# Fitting a helical minibinder to an HPt domain

How can a binder cover exposed hydrophobic side chains while accommodating the arginines and lysines beside them? That is the problem posed by this helical site on an HPt domain-containing protein from Eubacteriales. Every structure and outcome here comes from computational prediction, with no measurement of binding.

Target sequence: MTTAECYALIGADYTEVLRRMGNEDRVRRFLLKFAEEPSYGLLCRSVEAGDAKEAFRAAHSIKGVCLNLGLTALYRSAGDLCEELRGGAFTDAVPGLLRRVGEDYQKTINGIRELAQA

Starting binder, 63 residues: MKPPTPDEEELIRLAPRLYEDLVRRFGDRREASENLEAFLRFAFAMFGLDPEILEALVARYRP

Computed backbone of the complex, before any changes:
Amino acid sequence: MTTAECYALIGADYTEVLRRMGNEDRVRRFLLKFAEEPSYGLLCRSVEAGDAKEAFRAAHSIKGVCLNLGLTALYRSAGDLCEELRGGAFTDAVPGLLRRVGEDYQKTINGIRELAQA
Amino acid sequence: MKPPTPDEEELIRLAPRLYEDLVRRFGDRREASENLEAFLRFAFAMFGLDPEILEALVARYRP
Repeated sequence: MTTAECYALIGADYTEVLRRMGNEDRVRRFLLKFAEEPSYGLLCRSVEAGDAKEAFRAAHSIKGVCLNLGLTALYRSAGDLCEELRGGAFTDAVPGLLRRVGEDYQKTINGIRELAQA
Repeated sequence: MKPPTPDEEELIRLAPRLYEDLVRRFGDRREASENLEAFLRFAFAMFGLDPEILEALVARYRP
């Protein structure tokens, strides 16, 4: 599996990321490291613990990384959750937004793990 | 003061490219800086790079 095929599997825009990063090896290195990045785990634990400020920071981290890596679906879902949490409190919308983040995250991680196995 | 490693040098060169793209996307230097910071922190952490270099680089792009 190529890096471009991985982006297609995830449903993300490889052409834009390649232009932004300058070469495929750089894109591949960062993408593989994203699968090991702890912010999604921190996000889930922070929501469970009732720590809205930490949940906000974790969502913001996911959003910013995904924006630069061109992970468009996860960027949008993490961004929506990030905006909901910006006020420093959980709302009734948070469980649904977190579920969307989880779905997008799993699809992204599954694609990256297939790339790592190739 | 230690010279940057090759990976640190690469990120130092990449940062202005990412910043320029983010400014064009948002039309807002603060939003661009916040999103660049998130990416740089990820990259430095995942590659075990020097946090002093990270903080200097992040500070360069704060509005």

Each step makes replacements in the baseline, the best design so far, and only an improvement is carried forward.

## Step 1: F39W and M46Q

In binder helix 2, F39 touches target M21, F30, N68 and L69, while M46 meets target K33, E36 and E37. After these replacements, is binding more or less avid?

Prediction: Less avid, it seems. W39 adds target V65, but Q46 keeps only K33, and binder N35 loses a backbone hydrogen bond. Either replacement could be responsible.

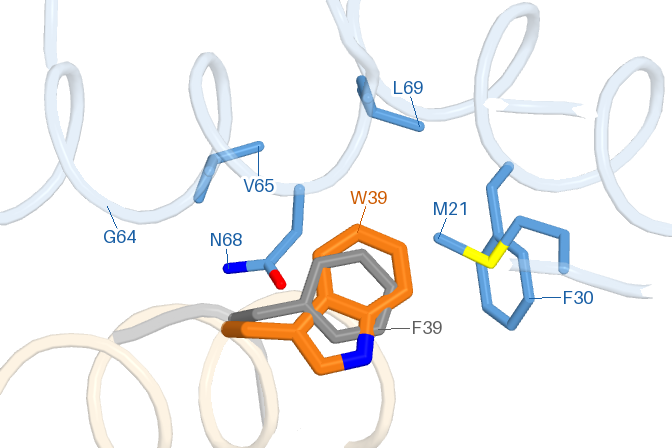
F39W (old side chain gray, new orange) among target M21, F30, V65, N68 and L69 (blue). These views use one predicted model apiece and draw its polar contacts as dashes; some don't hold up in repeat predictions, and the text doesn't count them.

## Step 2: E34L and A43S

In binder helix 2, E34 grazes target H60 and A43 rests on target F30. Would this variant be a stronger or weaker candidate?

Prediction: Weaker, it seems. Both contacts persist, but binder F42 loses target F30. A hydroxyl may suit that aromatic surface poorly, though E34L could also contribute.

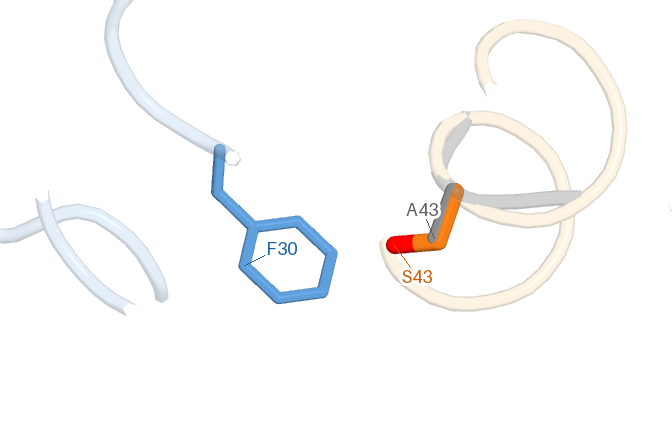
A43S beside target F30.

## Step 3: F26Y

F26, in binder helix 1, lies against target L67. Does adding a hydroxyl compromise binding relative to the baseline?

Prediction: Yes, it does. Y26 still touches target L67, so the contacts leave the decline unexplained.

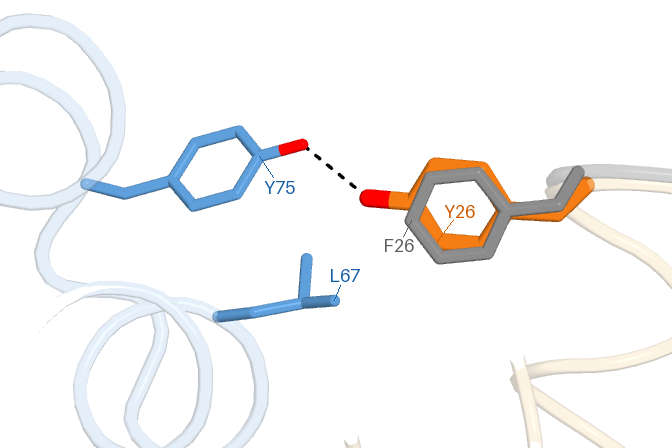
F26Y with target L67 and Y75.

## Step 4: E31W and N35L

In binder helix 2, E31 skims target K63, while N35 touches target L67 and hydrogen-bonds through its backbone to target N68. Is this pair an upgrade?

Prediction: No, it is a downgrade. L35 adds target K63, but W31 makes only glancing contacts. A large ring left among charged residues may outweigh the extra packing.

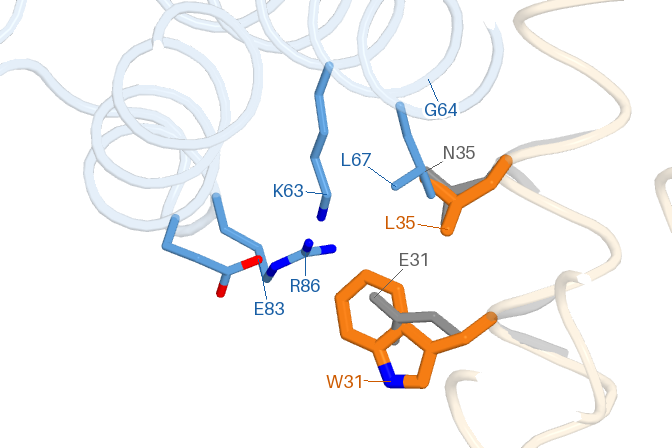
N35L and E31W with target K63, L67, E83 and R86.

## Step 5: R17H and A43E

R17, in binder helix 1, hydrogen-bonds to the backbone of target R19; A43 sits on target F30. Does the variant bind more or less avidly?

Prediction: Far less avidly, with no reliable bound arrangement. Charge against the target's F30 ring is a plausible cause, as is losing the arginine's hydrogen bond.

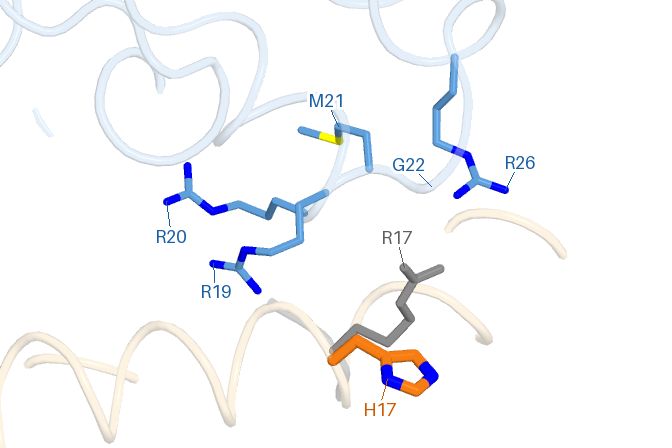
R17H with target R19, R20 and R26.

## Step 6: F26M and E34P

Binder F26 contacts target L67, and E34 just reaches target H60. Would these replacements make a stronger or weaker candidate?

Prediction: Stronger, it seems, and both enter the baseline. Those contacts remain, while binder R25 gains a hydrogen bond to the target L67 backbone and N35 reaches target G64. Flexible methionine or the proline may let the helices settle more closely.

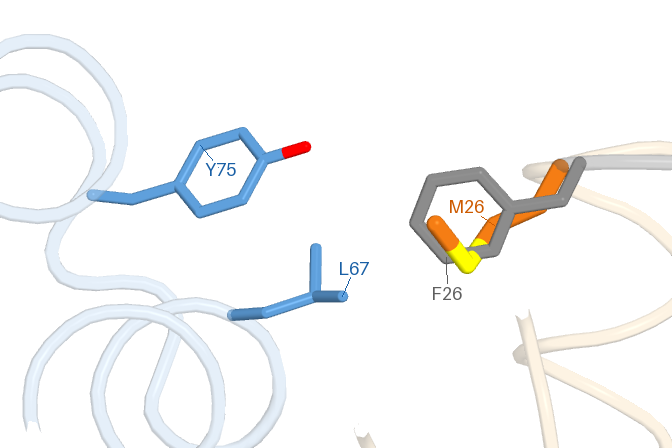
F26M with target L67 and Y75.

## Step 7: F42A

F42, in binder helix 2, nestles among target F30, K33, F34, E37, V65 and L69. Does alanine compromise binding?

Prediction: Yes, severely. A42 retains only target E37, probably leaving a largely hydrophobic pocket empty.

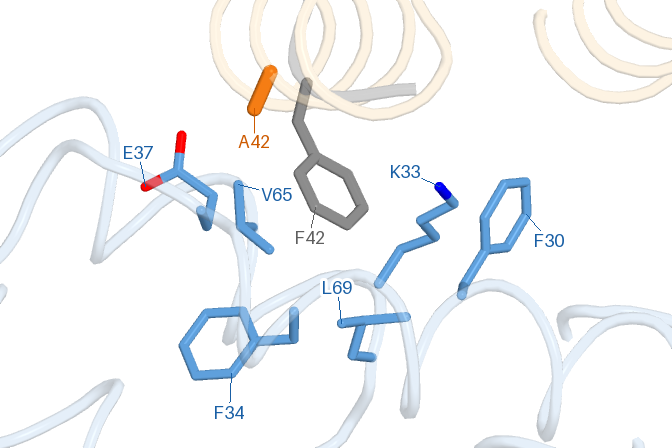
F42A among target F30, K33, F34, E37, V65 and L69.

## Step 8: R25I, N35D and F47I

Binder R25 touches and hydrogen-bonds to target L67, and N35 contacts target G64, L67 and N68. F47, in binder helix 2, covers target R29, F30 and K33. Is this trio an upgrade?

Prediction: No, it is a downgrade. D35 gains a salt bridge to target K63 and a hydrogen bond to H60, but I25 scarcely reaches the target and I47 loses target K33. The losses apparently outweigh the gains.

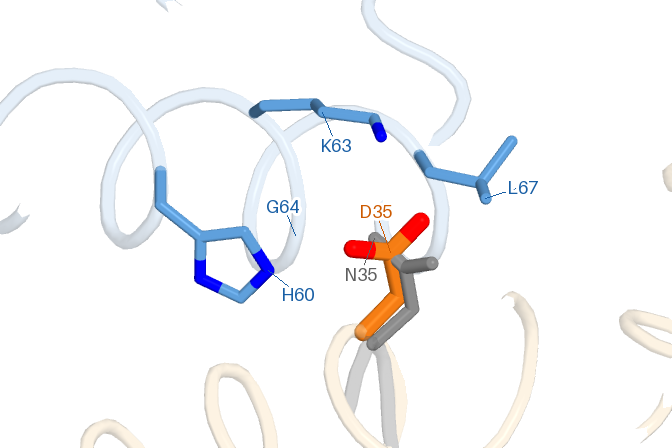
N35D with target H60, K63, G64 and L67.

## Step 9: N35M

Binder N35 lies on target G64 and L67, its backbone bonded to N68. With methionine here, is binding more or less avid?

Prediction: More avid, it seems, so N35M joins the baseline. M35 keeps those contacts and adds target H60 and K63. Its long, flexible, nonpolar chain probably covers the space above the glycine more fully.

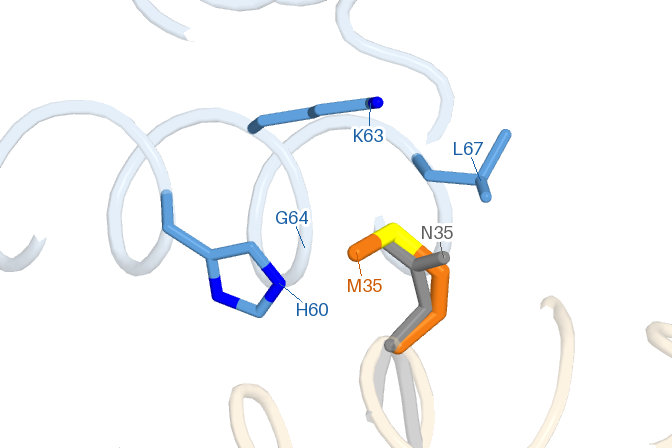
N35M with target H60, K63, G64 and L67.

## Step 10: M26V, M35E and F42Q

Binder M26 touches target L67, M35 covers the target's G64 patch, and F42 occupies the pocket beside target V65. Would this variant be stronger or weaker?

Prediction: Much weaker, with no dependable placement on the target. Making two hydrophobic contacts polar is a likely cause, though valine may also contribute.

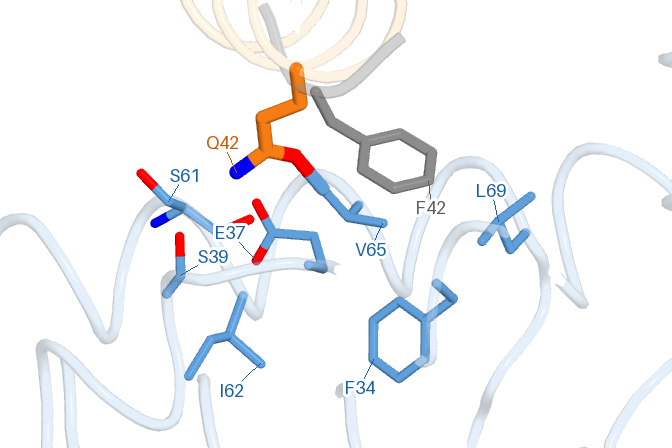
F42Q with target F34, E37, V65 and L69.

## Step 11: E10R and L18P

In binder helix 1, E10 forms salt bridges with target R26 and R29, while L18 leans on target R20 and M21. Do these replacements compromise binding?

Prediction: Yes, badly, and no trustworthy complex emerges. Arginine may repel the target's arginines, and proline may disrupt the helix; their effects cannot be separated.

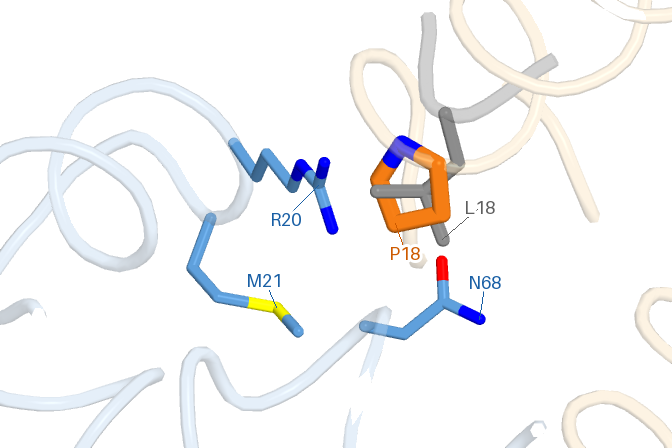
L18P with target R20, M21 and N68.

## Step 12: L22K and A38S

L22, in binder helix 1, touches target L67 and N68; A38, in helix 2, faces target G64. Is this pair an upgrade?

Prediction: No, it is a large downgrade. K22 hydrogen-bonds to target N68 but brings positive charge near R20, while S38 stays against target G64. Repulsion or a crowded hydroxyl could explain it.

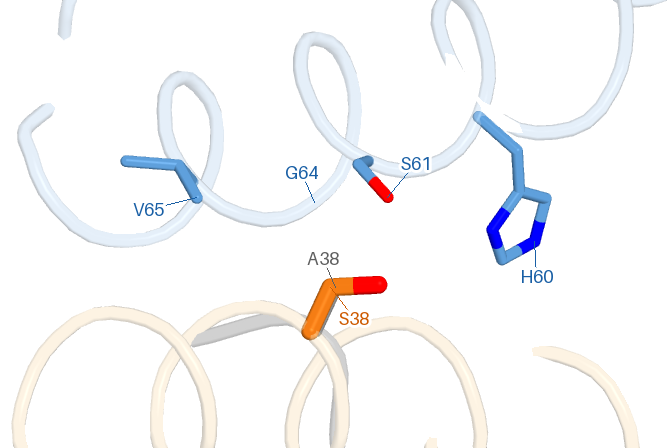
A38S with target H60, S61, G64 and V65.

## Step 13: R25E and P34E

Binder R25 contacts target L67 close to the like-charged R20, and P34 brushes target H60. Does the variant bind more or less avidly?

Prediction: Apparently neither, so the baseline stays. E25 trades target L67 for a salt bridge with R20, and E34 hydrogen-bonds to target H60. Gains and losses may cancel.

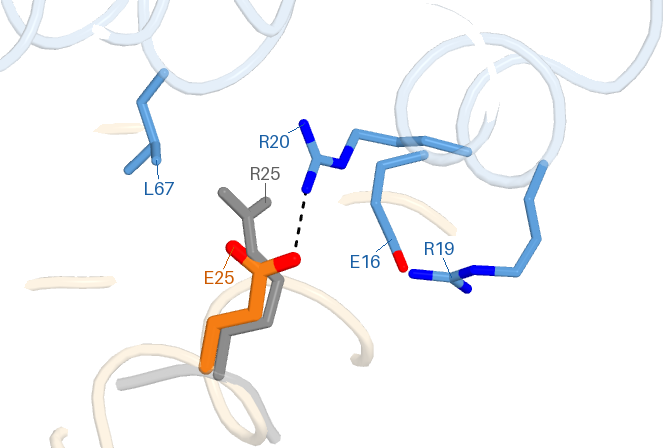
R25E with target E16, R19, R20 and L67.

## Step 14: D21A, L22N and P34E

D21, in binder helix 1, forms a salt bridge with target R20. Binder L22 touches target L67 and N68, and P34 grazes target H60. Would this candidate be stronger or weaker?

Prediction: Stronger, it seems, and all three enter the baseline. A21 still touches target R20, N22 hydrogen-bonds to target R20 and N68, and E34 to target H60. These bonds may repay the lost salt bridge, though no single replacement can take the credit.

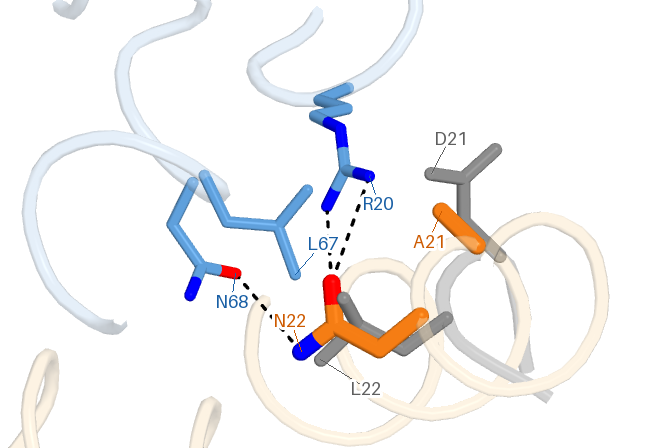
L22N and D21A with target R20, L67 and N68.

## Step 15: E10P

Binder E10 pairs with target R26 and R29. Does proline here compromise binding?

Prediction: Yes, greatly. P10 hardly reaches target R26, and both salt bridges vanish. Binder L18 and N22 also lose contacts, suggesting that helix disturbance adds to the cost.

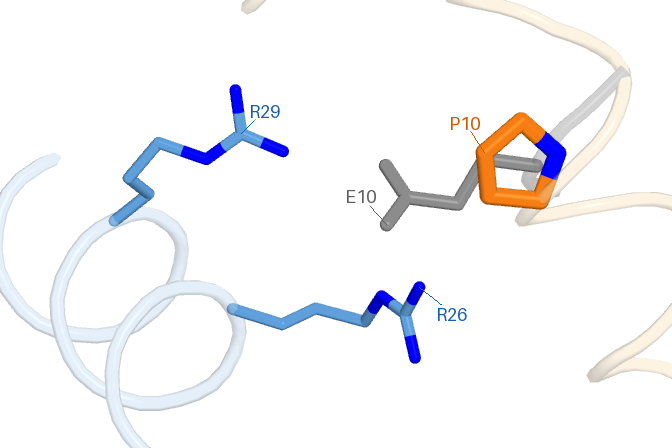
E10P with target R26 and R29.

## Step 16: M35L and F47W

Binder M35 spans target H60, K63, G64 and L67, while F47 covers target R29, F30 and K33. Is this pair an upgrade?

Prediction: No, it is a downgrade. Both positions keep their partners, but binder L18, M26 and E34 each lose an interaction. Branching at 35 or bulk at 47 may shift the fit.

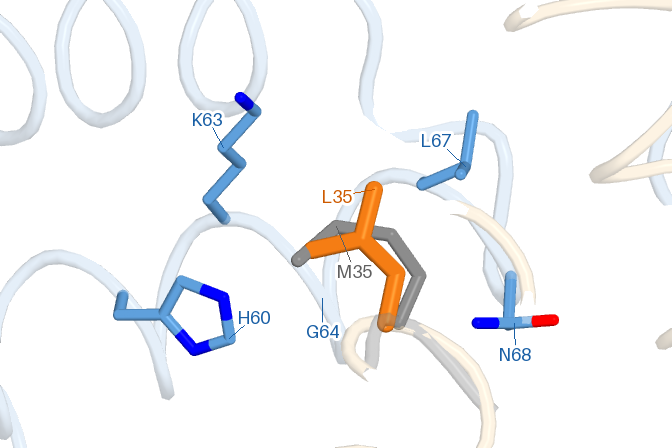
M35L with target H60, K63, G64, L67 and N68.

## Step 17: E10Y and M35S

Binder E10 bridges target R26 and R29, and M35 lies across the target's G64 patch. After these replacements, is binding more or less avid?

Prediction: Less avid, it seems. Y10 touches target R26 and F30 and hydrogen-bonds to the M21 backbone, while S35 keeps only its backbone bond to target N68. The new contacts probably cannot replace the salt bridges and methionine packing.

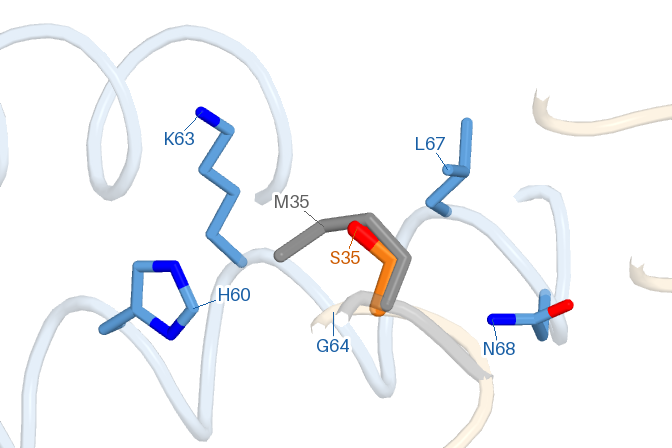
M35S with target H60, K63, G64, L67 and N68.

## The design with D21A, L22N, F26M and N35M

The best design carries these four replacements, with position 34 back to glutamate. It is predicted to bind far better than the start, through a confidently modelled interface.

Final binder: MKPPTPDEEELIRLAPRLYEANVRRMGDRREASEMLEAFLRFAFAMFGLDPEILEALVARYRP

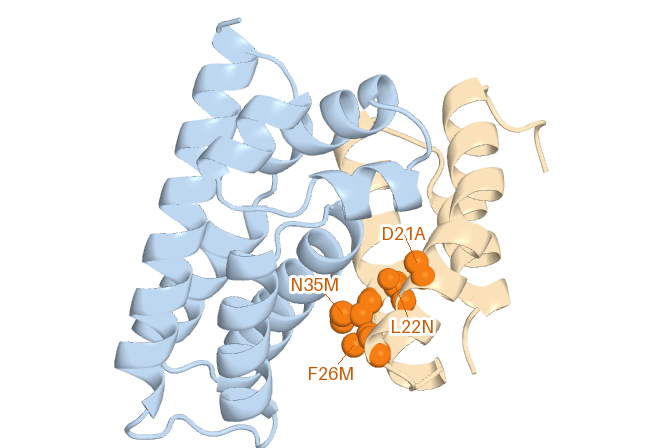
The final complex, with the target pale blue, the binder pale orange and side chains that differ from the start as orange spheres.

## What this target wants from a binder

The predictions favor a hydrophobic face on binder helix 2. The clearest cases, each changed alone, are F42 in the pocket by target F34 and V65, and flexible M35 over target G64. The best design also keeps aromatic F39 and F47, long M46, and small A38 and A43, although these were changed only in combinations.

On binder helix 1, they favor acidic E10 facing target R26 and R29, with L18 against target M21. Combined replacements support neutral, polar N22 between target R20 and N68, and M26 on target L67.

The predictions argue against proline at binder 10 or 18, positive charge at 10 or 22, tyrosine at 26, and shrinking the hydrophobic anchors or making them polar. A new salt bridge or hydrogen bond is not expected to guarantee a gain when existing packing is lost.